Engineer: The target is a CopY family transcriptional regulator from Bacillota.

Target sequence: MNKANKISDAELEIMKILWEADRPVSTNIIYKKLQEQMGWDRSTVRTLIKRLHEKGAIIQEKLDVYCYSTAVSEAEYLDTQTKSFIERLYGGSVKSLAASLVQSHNLSMEDIEELKEFVKSGDDLHE

Starting binder: GIEELREEIAELHMAERRRLRILRFLLRRVRRAKRRSRDPERRRKFTRHERVVQALIAEVISQFGAKIAEYERKLAAAERRS

The predicted pose of the binder on its target:
């Protein structure tokens, strides 16, 4: 099962660090970056790393020290989130956005529906 | 309290960043499809898709900006009382 749908906003910050790296990232580098970016302490970061690893979203390797890389690519994550977001435009948490597009940007609901079909097809991604 | 307001503002920023990351990815997909298309009718369709995604991005920025500004006003008022 793909775990991309269950990555929390806090866990996403770790994923972003790992996606930007060309190679596995040590625990200490993750701690340092998140302390600098978010002010998170080591226990918070350790908990999030553990959750991501338990979900199968990251891979742990012991080189000289423990290092991490992703099992879910950024493209996989974003494709999943795009499909979920677009499906929700009419009846979900983003309903007010659809209404605003129609009223504020002079777009029709048909315009939005056509975009949803493009996303669902995935032809540009070669699924 | 002040701490709760700061947390809510941070959560709004995080939610905004996540939605924009999704929409910018979608914009790249639409633009790639448009560039690969040689049929004028298909290119016009992708131009409409591009317009929709650009409007989505603008509206997300506007709606989150307004909500963040509202919470920042509440925080400033709370800080003056303390």
């Amino acid at each position: 099962m793909n775990k991309a749908n269950k990555i929390s906003d806090a866990e996403l910050e770790i994923m972003k660090i790992l996606w930007e790296a060309d190679r596995p990232v040590s625990t200490n580098i993750i701690y340092k970056k998140l302390q600098e970016q978010m002010g998170w302490d080591r226990s918070t970061v350790r908990t999030l790393i553990k959750r991501l690893h338990e979900k199968g979203a990251i891979i742990q390797e012991k080189l000289d020290v423990y290092c991490y890389s992703t099992a879910v690519s950024e493209a996989e994550y974003l494709d999943t989130q795009t499909k979920s977001f677009i499906e929700r435009l009419y009846g979900g948490s983003v309903k007010s956005l659809a209404a605003s597009l129609v009223q504020s940007h002079n777009l029709s609901m048909e315009d939005i529906e056509e975009l949803k079909e493009f996303v669902k097809s995935g032809d540009d991604l070669h699924e | 309290g002040i701490e709760e307001l700061r947390e809510e503002i941070a959560e709004l920023h995080m939610a905004e960043r996540r939605r924009l990351r999704i929409l910018r990815f979608l914009l790249r997909r639409v633009r790639r499809a448009k560039r690969r298309s040689r049929d004028p009718e298909r290119r016009r369709k992708f131009t409409r898709h591009e317009r929709v995604v650009q409007a989505l991005i603008a509206e997300v920025i506007s709606q989150f900006g307004a909500k963040i500004a509202e919470y920042e006003r509440k925080l400033a008022a709370a800080e003056r009382r303390s």

Analyst: All structures here are computed, so every binding effect is a prediction rather than a measurement.

Engineer: Suppose we introduce Leu56Pro and Glu59Leu in the binder's second helix. What happens to binding?

Analyst: Predicted binding drops sharply. Leu56 rests against the target's Phe85 and Leu101, and Glu59 hydrogen-bonds to its Ser100 and His105. The mutant cannot be placed reliably on the target. Proline probably disrupts the helix, and leucine cannot make those hydrogen bonds. The starting design remains the running best.

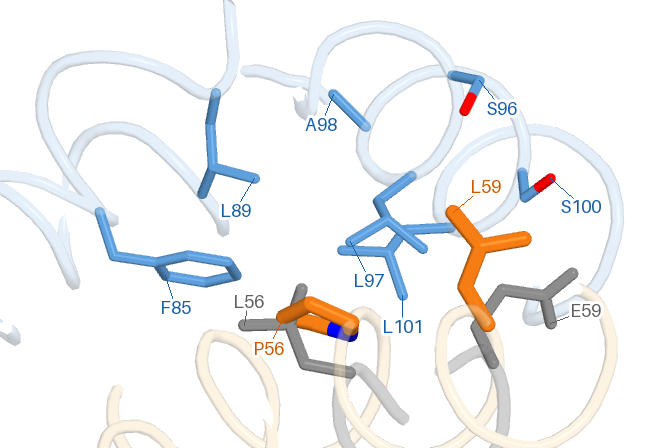
Leu56Pro and Glu59Leu overlaid on the earlier pose near Phe85, Ser100 and Leu101, with old side chains gray, new ones orange and target residues blue. In every panel, a dashed line is a polar contact in that particular model; the text follows the consensus of the predictions, so the two can differ.

Engineer: Do Met14Phe and Gln63Ser strengthen the binder's hold?

Analyst: No, predicted binding stays roughly where it was. In the first helix, position 14 trades the target's Asp9 for its Glu13 and Met38. In the second, Gln63 only grazes the target, so shortening it probably costs little. Neither mutation is kept.

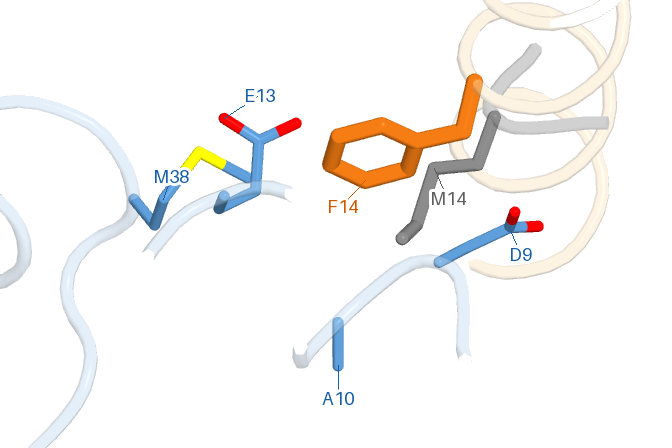
Met14Phe beside the target's Asp9, Glu13 and Met38.

Engineer: Do Ala10Met and Lys45Arg undermine what the running best does well?

Analyst: No, they build on it in the prediction, and both carry forward. Neither original residue has a lasting contact. Met10 now reaches the target's Met38, and the binder's Met14 picks up the target's Trp40, although Glu59 loses a hydrogen bond. Arg45 merely brushes the target's Glu114. Added hydrophobic packing is the likelier explanation, but the mutations come as a pair.

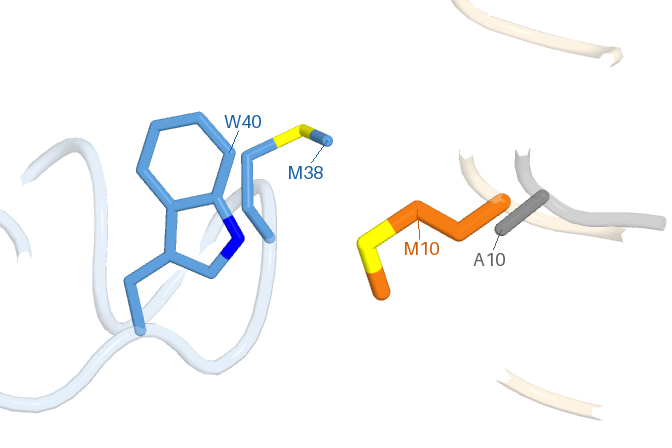
Ala10Met near the target's Met38 and Trp40.

Engineer: What happens with Arg18Val and Leu23Arg?

Analyst: Predicted binding falls steeply. Val18 still touches the target's Leu12 but cannot keep arginine's salt bridge to its Asp9. Arg23 lies against the target's Phe85, as leucine did, bringing a charge to a hydrophobic spot. Either mismatch could be responsible.

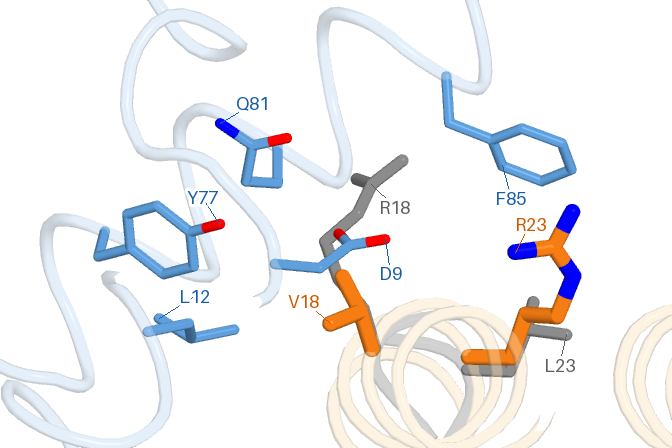
Arg18Val and Leu23Arg with the target's Asp9, Leu12 and Phe85.

Engineer: Do Arg17Lys and Arg51Lys tighten the grip?

Analyst: No, binding is predicted to weaken. Arg17 forms a salt bridge with the target's Glu13, whereas Lys17 finds no stable partner. The binder's nearby methionines also lose the target's Met38 and Trp40. Position 51 skims the target's Leu107 either way, which suggests that arginine's reach at 17 matters beyond its charge.

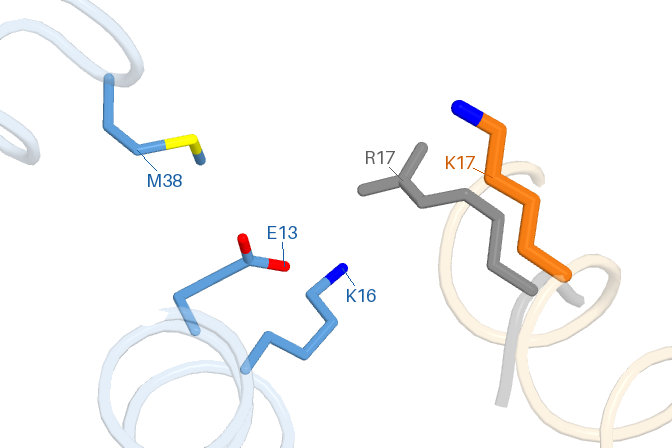
Arg17Lys near the target's Glu13, Lys16 and Met38.

Engineer: Do Arg28Leu and Arg32Val set the running best back?

Analyst: Yes, predicted binding declines. In the first helix, Arg28 only grazes the target's Leu78, while Arg32 and both replacements make no lasting contact. Farther away, the binder's Met10 and Met14 lose packing and its Arg36 loses a salt bridge. Contacts at the mutated sites don't explain this result.

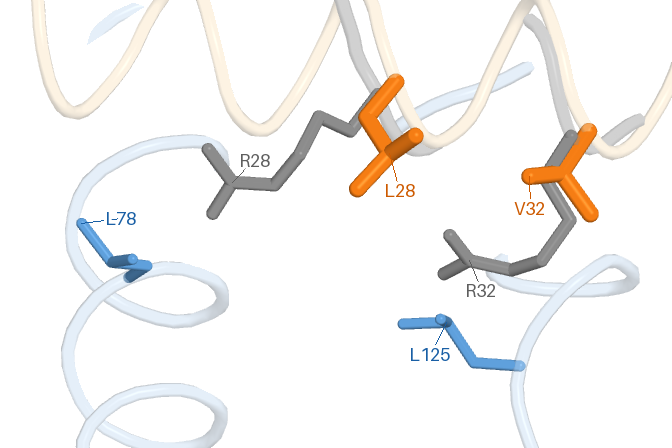
Arg28Leu and Arg32Val with the target's Leu78 and Leu125.

Engineer: And if we introduce Phe25Tyr alone?

Analyst: Predicted binding increases, making this the running best. The ring stays against the target's Leu78, and the added hydroxyl can hydrogen-bond to its Asp79. The binder's Arg29 gives up its salt bridge to that aspartate, yet the exchange is favorable. Tyrosine seems to suit a place where a hydrophobic surface borders an acid.

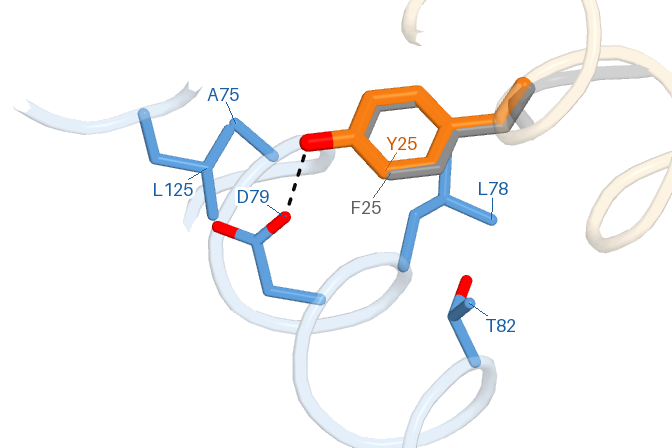
Phe25Tyr beside the target's Leu78 and Asp79.

Engineer: Do Arg29His and Ala33Lys strengthen the hold?

Analyst: No, binding is expected to get weaker. His29 loses the salt bridge to the target's Asp124, though it touches Phe118 and hydrogen-bonds to the backbone of Leu125. Lys33 leaves the target's Phe118 for a salt bridge with Asp123. The binder's Leu26 and Val30 also lose Phe118, and the new polar contacts apparently don't compensate.

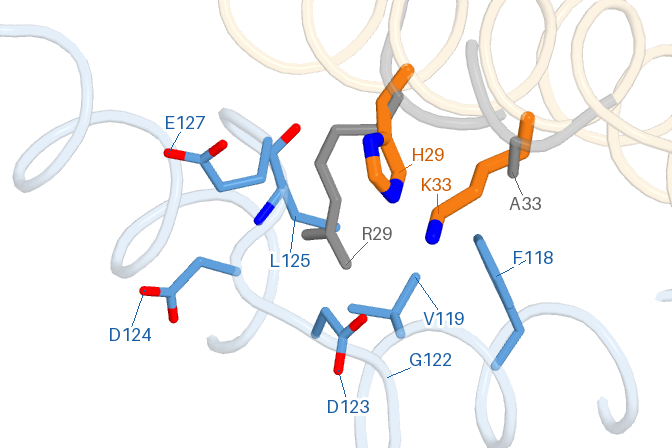
Arg29His and Ala33Lys among the target's Phe118, Asp123, Asp124 and Leu125.

Engineer: Do Ala33Gly and Arg48His undermine the running best?

Analyst: Yes, severely, in the prediction. Glycine removes the methyl group that meets the target's Phe118, and it tends to destabilize helices. In the second helix, His48 replaces a salt bridge to the target's Glu114 with a hydrogen bond to Asp111. New salt bridges form elsewhere without rescuing the mutant.

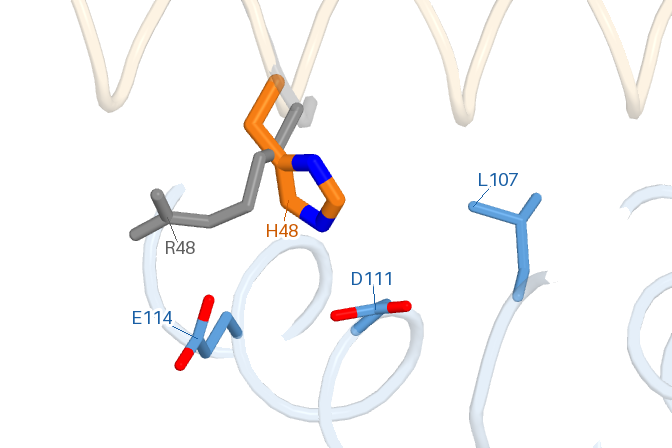
Arg48His near the target's Asp111 and Glu114.

Engineer: What do Ala15Ser and Arg36Tyr do to binding?

Analyst: Predicted binding stays put, and neither is kept. Position 15 only brushes the target's Asp9 with either residue. Tyr36 loses arginine's salt bridge to Glu127, the target's last residue. A charge pair at a chain end, probably exposed and mobile, may be worth little.

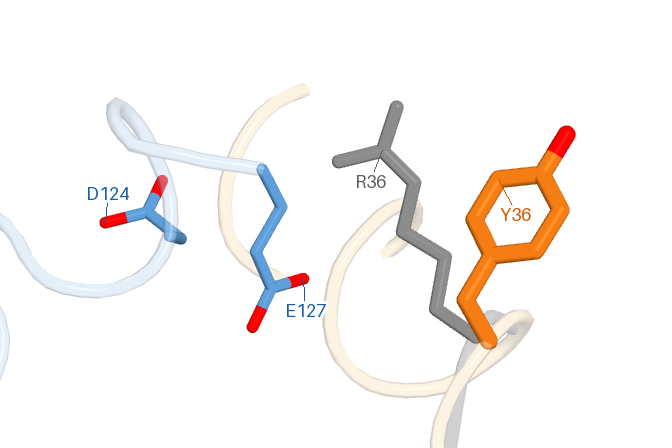
Arg36Tyr near the target's Asp124 and Glu127.

Engineer: Do Arg19Phe and Val52Asn improve the hold?

Analyst: No, predicted binding is far weaker. Phe19 lies against the target's Phe85, just as arginine did. Val52 nestles among the target's Leu107, Asp111 and Leu115, but Asn52 keeps only Leu107, and other hydrophobic contacts loosen. A polar amide among leucines is the more plausible cause, though it isn't tested alone.

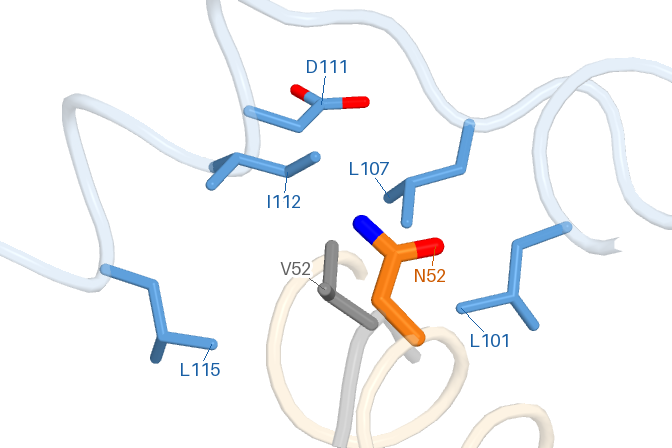
Val52Asn with the target's Leu107, Asp111 and Leu115.

Engineer: Do Ile22Tyr and Tyr25Leu erode what the running best achieves?

Analyst: Yes, the predicted loss is large. Ile22 fits against the target's Gln81 and Thr82, whereas the bulkier tyrosine leaves Thr82 for Phe85. Leu25 retains the target's Leu78 but cannot hydrogen-bond to Asp79. The binder's methionines also lose the target's Met38, suggesting that the whole first helix sits differently.

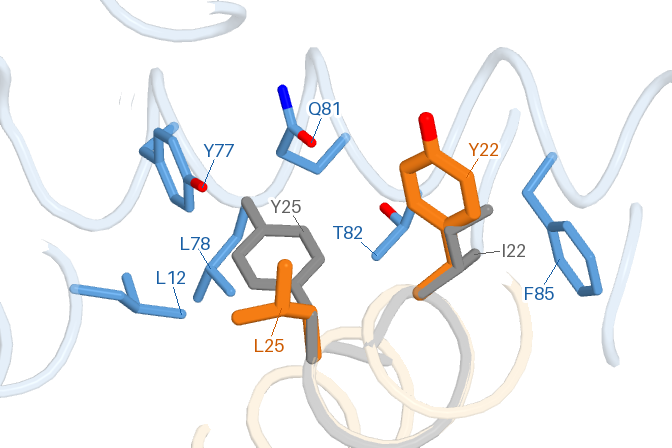
Ile22Tyr and Tyr25Leu near the target's Leu78, Gln81, Thr82 and Phe85, with the old binder overlaid on the new pose.

Engineer: Suppose we introduce Tyr25Arg and Arg28Glu. What happens?

Analyst: Predicted binding decreases greatly. Arg25 still touches the target's Leu78 and turns the hydrogen bond with Asp79 into a salt bridge. Glu28 loses arginine's light touch on Leu78. The ring at 25 may matter more than a charge pair, or the charge reversal at 28 may hurt near this acidic surface.

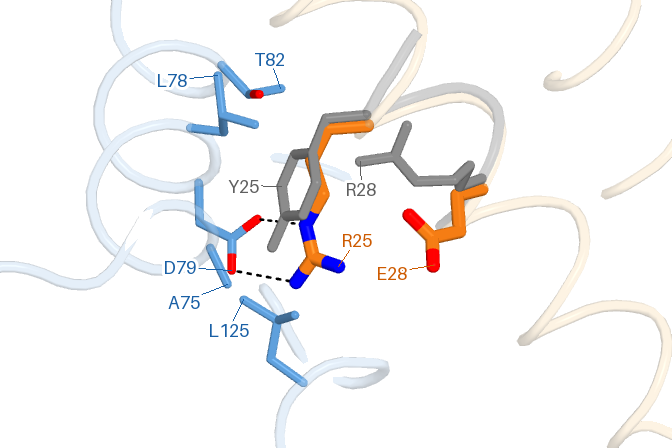
Tyr25Arg and Arg28Glu with the target's Leu78 and Asp79.

Engineer: Do Met14Leu and Arg21Phe strengthen the binder's hold?

Analyst: Yes, predicted binding strengthens, and both join the running best. Arg21 has a salt bridge to the target's Glu74 but sits close to its positive Lys16. Phe21 removes that like-charge pairing and settles among the target's Leu12, Lys16, Trp19, Glu74, Tyr77 and Leu78. Leu14 keeps the target's Asp9, Met38 and Trp40, adding Ala10 and Glu13. Filling a largely hydrophobic pocket with a ring looks valuable, though either mutation could contribute.

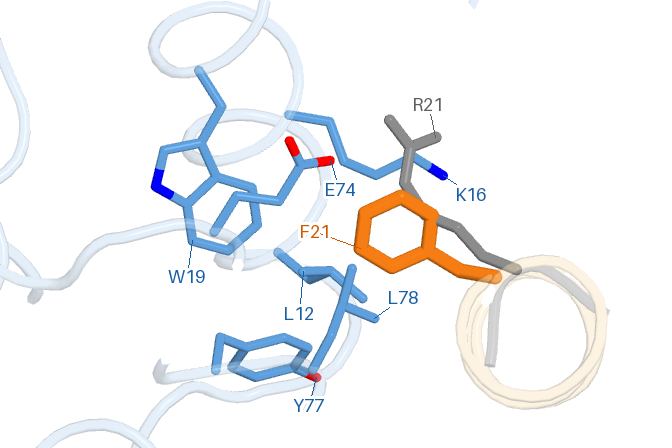
Arg21Phe among the target's Leu12, Lys16, Trp19, Glu74, Tyr77 and Leu78.

Engineer: Do His49Asn and Leu56Phe undermine that design?

Analyst: No, the mutant is predicted to keep pace, without displacing it. Asn49 retains the target's Leu115 but loses Glu114 and Phe118. Phe56 keeps the target's Leu89, Leu97 and Leu101 and adds Phe85 and Leu115. A gain and a loss may cancel, or both may be small.

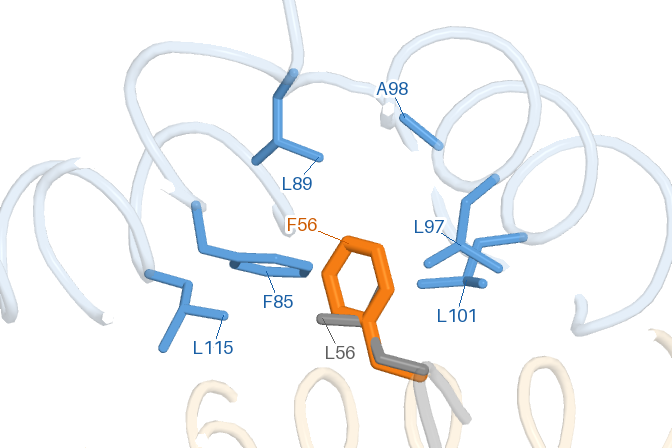
Leu56Phe amid the target's Phe85, Leu89, Leu97, Leu101 and Leu115.

Engineer: What happens with Arg28Tyr and Arg42Ile?

Analyst: Predicted binding holds steady, and neither is adopted. The arginines only skim the target's Leu78 and Glu127, respectively, and their replacements make no lasting contact. Both positions seem peripheral, and this mutant shows that 28 need not be positive.

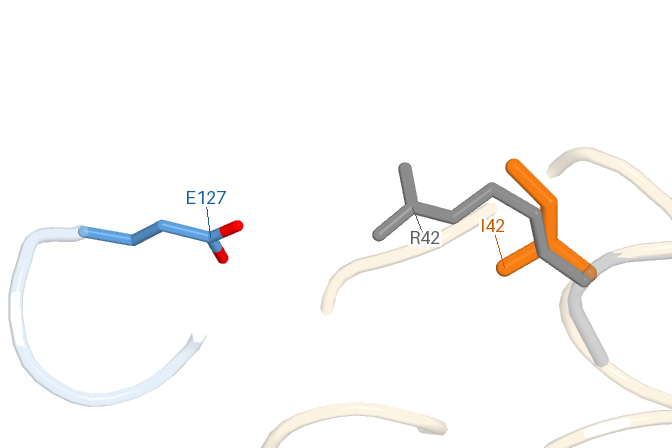
Arg42Ile near the target's Glu127.

Engineer: Do Arg48Asn and Gln63Lys give a firmer hold?

Analyst: No, predicted binding is about the same, so the running best stands. Lys63 preserves the hydrogen bond that glutamine now makes to the target's Ser100. Asn48 exchanges the target's Glu114 for a hydrogen bond to Asp111, much as histidine did. That salt bridge looks dispensable, which points toward Ala33Gly in the earlier steep loss, without proving it.

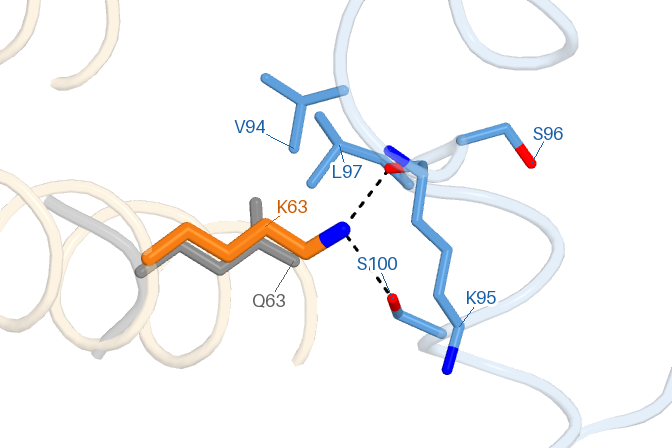
Gln63Lys beside the target's Ser96, Leu97 and Ser100.

Engineer: Do Arg18Ile and Leu56Phe undermine the running best?

Analyst: Yes, predicted binding weakens. Ile18 touches the target's Asp9 and Leu12 but forfeits the salt bridge to Asp9 and a hydrogen bond to Gln81. Phe56 again adds the target's Leu115, this time without Phe85. Since Phe56 is tolerated alongside Asn49, and the Val18 mutant also fares poorly, losing Arg18 is the likelier cause.

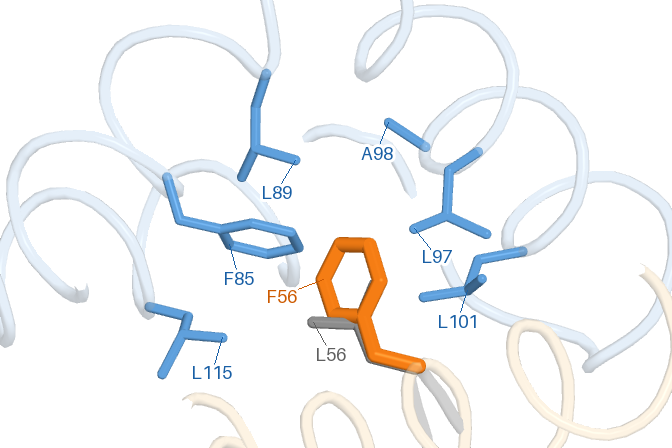
Leu56Phe with the target's Leu89, Leu97, Leu101 and Leu115.

Engineer: Which design comes out best overall?

Analyst: The one carrying Ala10Met, Met14Leu, Arg21Phe, Phe25Tyr and Lys45Arg. It is predicted to bind far better than the start, with a confidently modeled interface.

Final binder: GIEELREEIMELHLAERRRLFILRYLLRRVRRAKRRSRDPERRRRFTRHERVVQALIAEVISQFGAKIAEYERKLAAAERRS

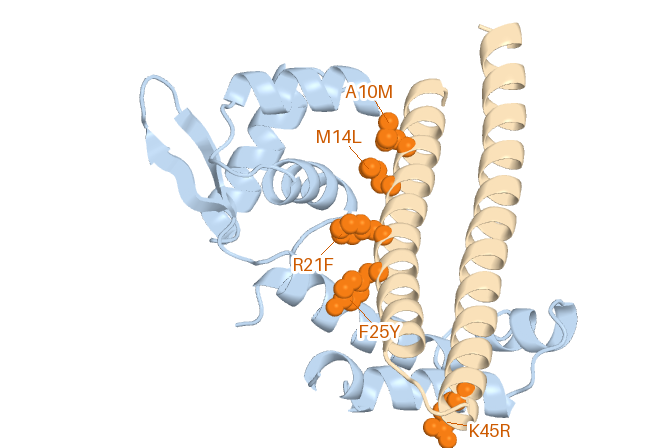
The final complex, with the target pale blue, the binder pale orange and side chains that differ from the start shown as orange spheres.

Engineer: So what does this target want from a binder?

Analyst: The predictions favor broad hydrophobic packing from both helices, with a few well-placed polar groups. On the first helix, they favor hydrophobic residues at 10 and 14 against the target's Met38 and Trp40, a ring at 21 beside its Trp19 and Tyr77, and tyrosine at 25 spanning its Leu78 and Asp79. Arginines at 17 and 18 suit the target's Glu13 and Asp9.

The binder's Ile22 and Leu23 cover the target's Thr82 and Phe85, while its Leu26, Val30 and Ala33 gather around the target's Phe118. On the second helix, nonpolar residues at 52 and 56 meet the target's leucines, and Glu59 hydrogen-bonds to its His105. Binder positions 36, 42, 48 and 63 appear more forgiving.

The predictions argue against proline or glycine within the helices, polar or charged residues at 23 and 52, and giving up packing to gain salt bridges. Most of these preferences come from paired mutations, so Phe25Tyr is the only one whose predicted benefit is isolated.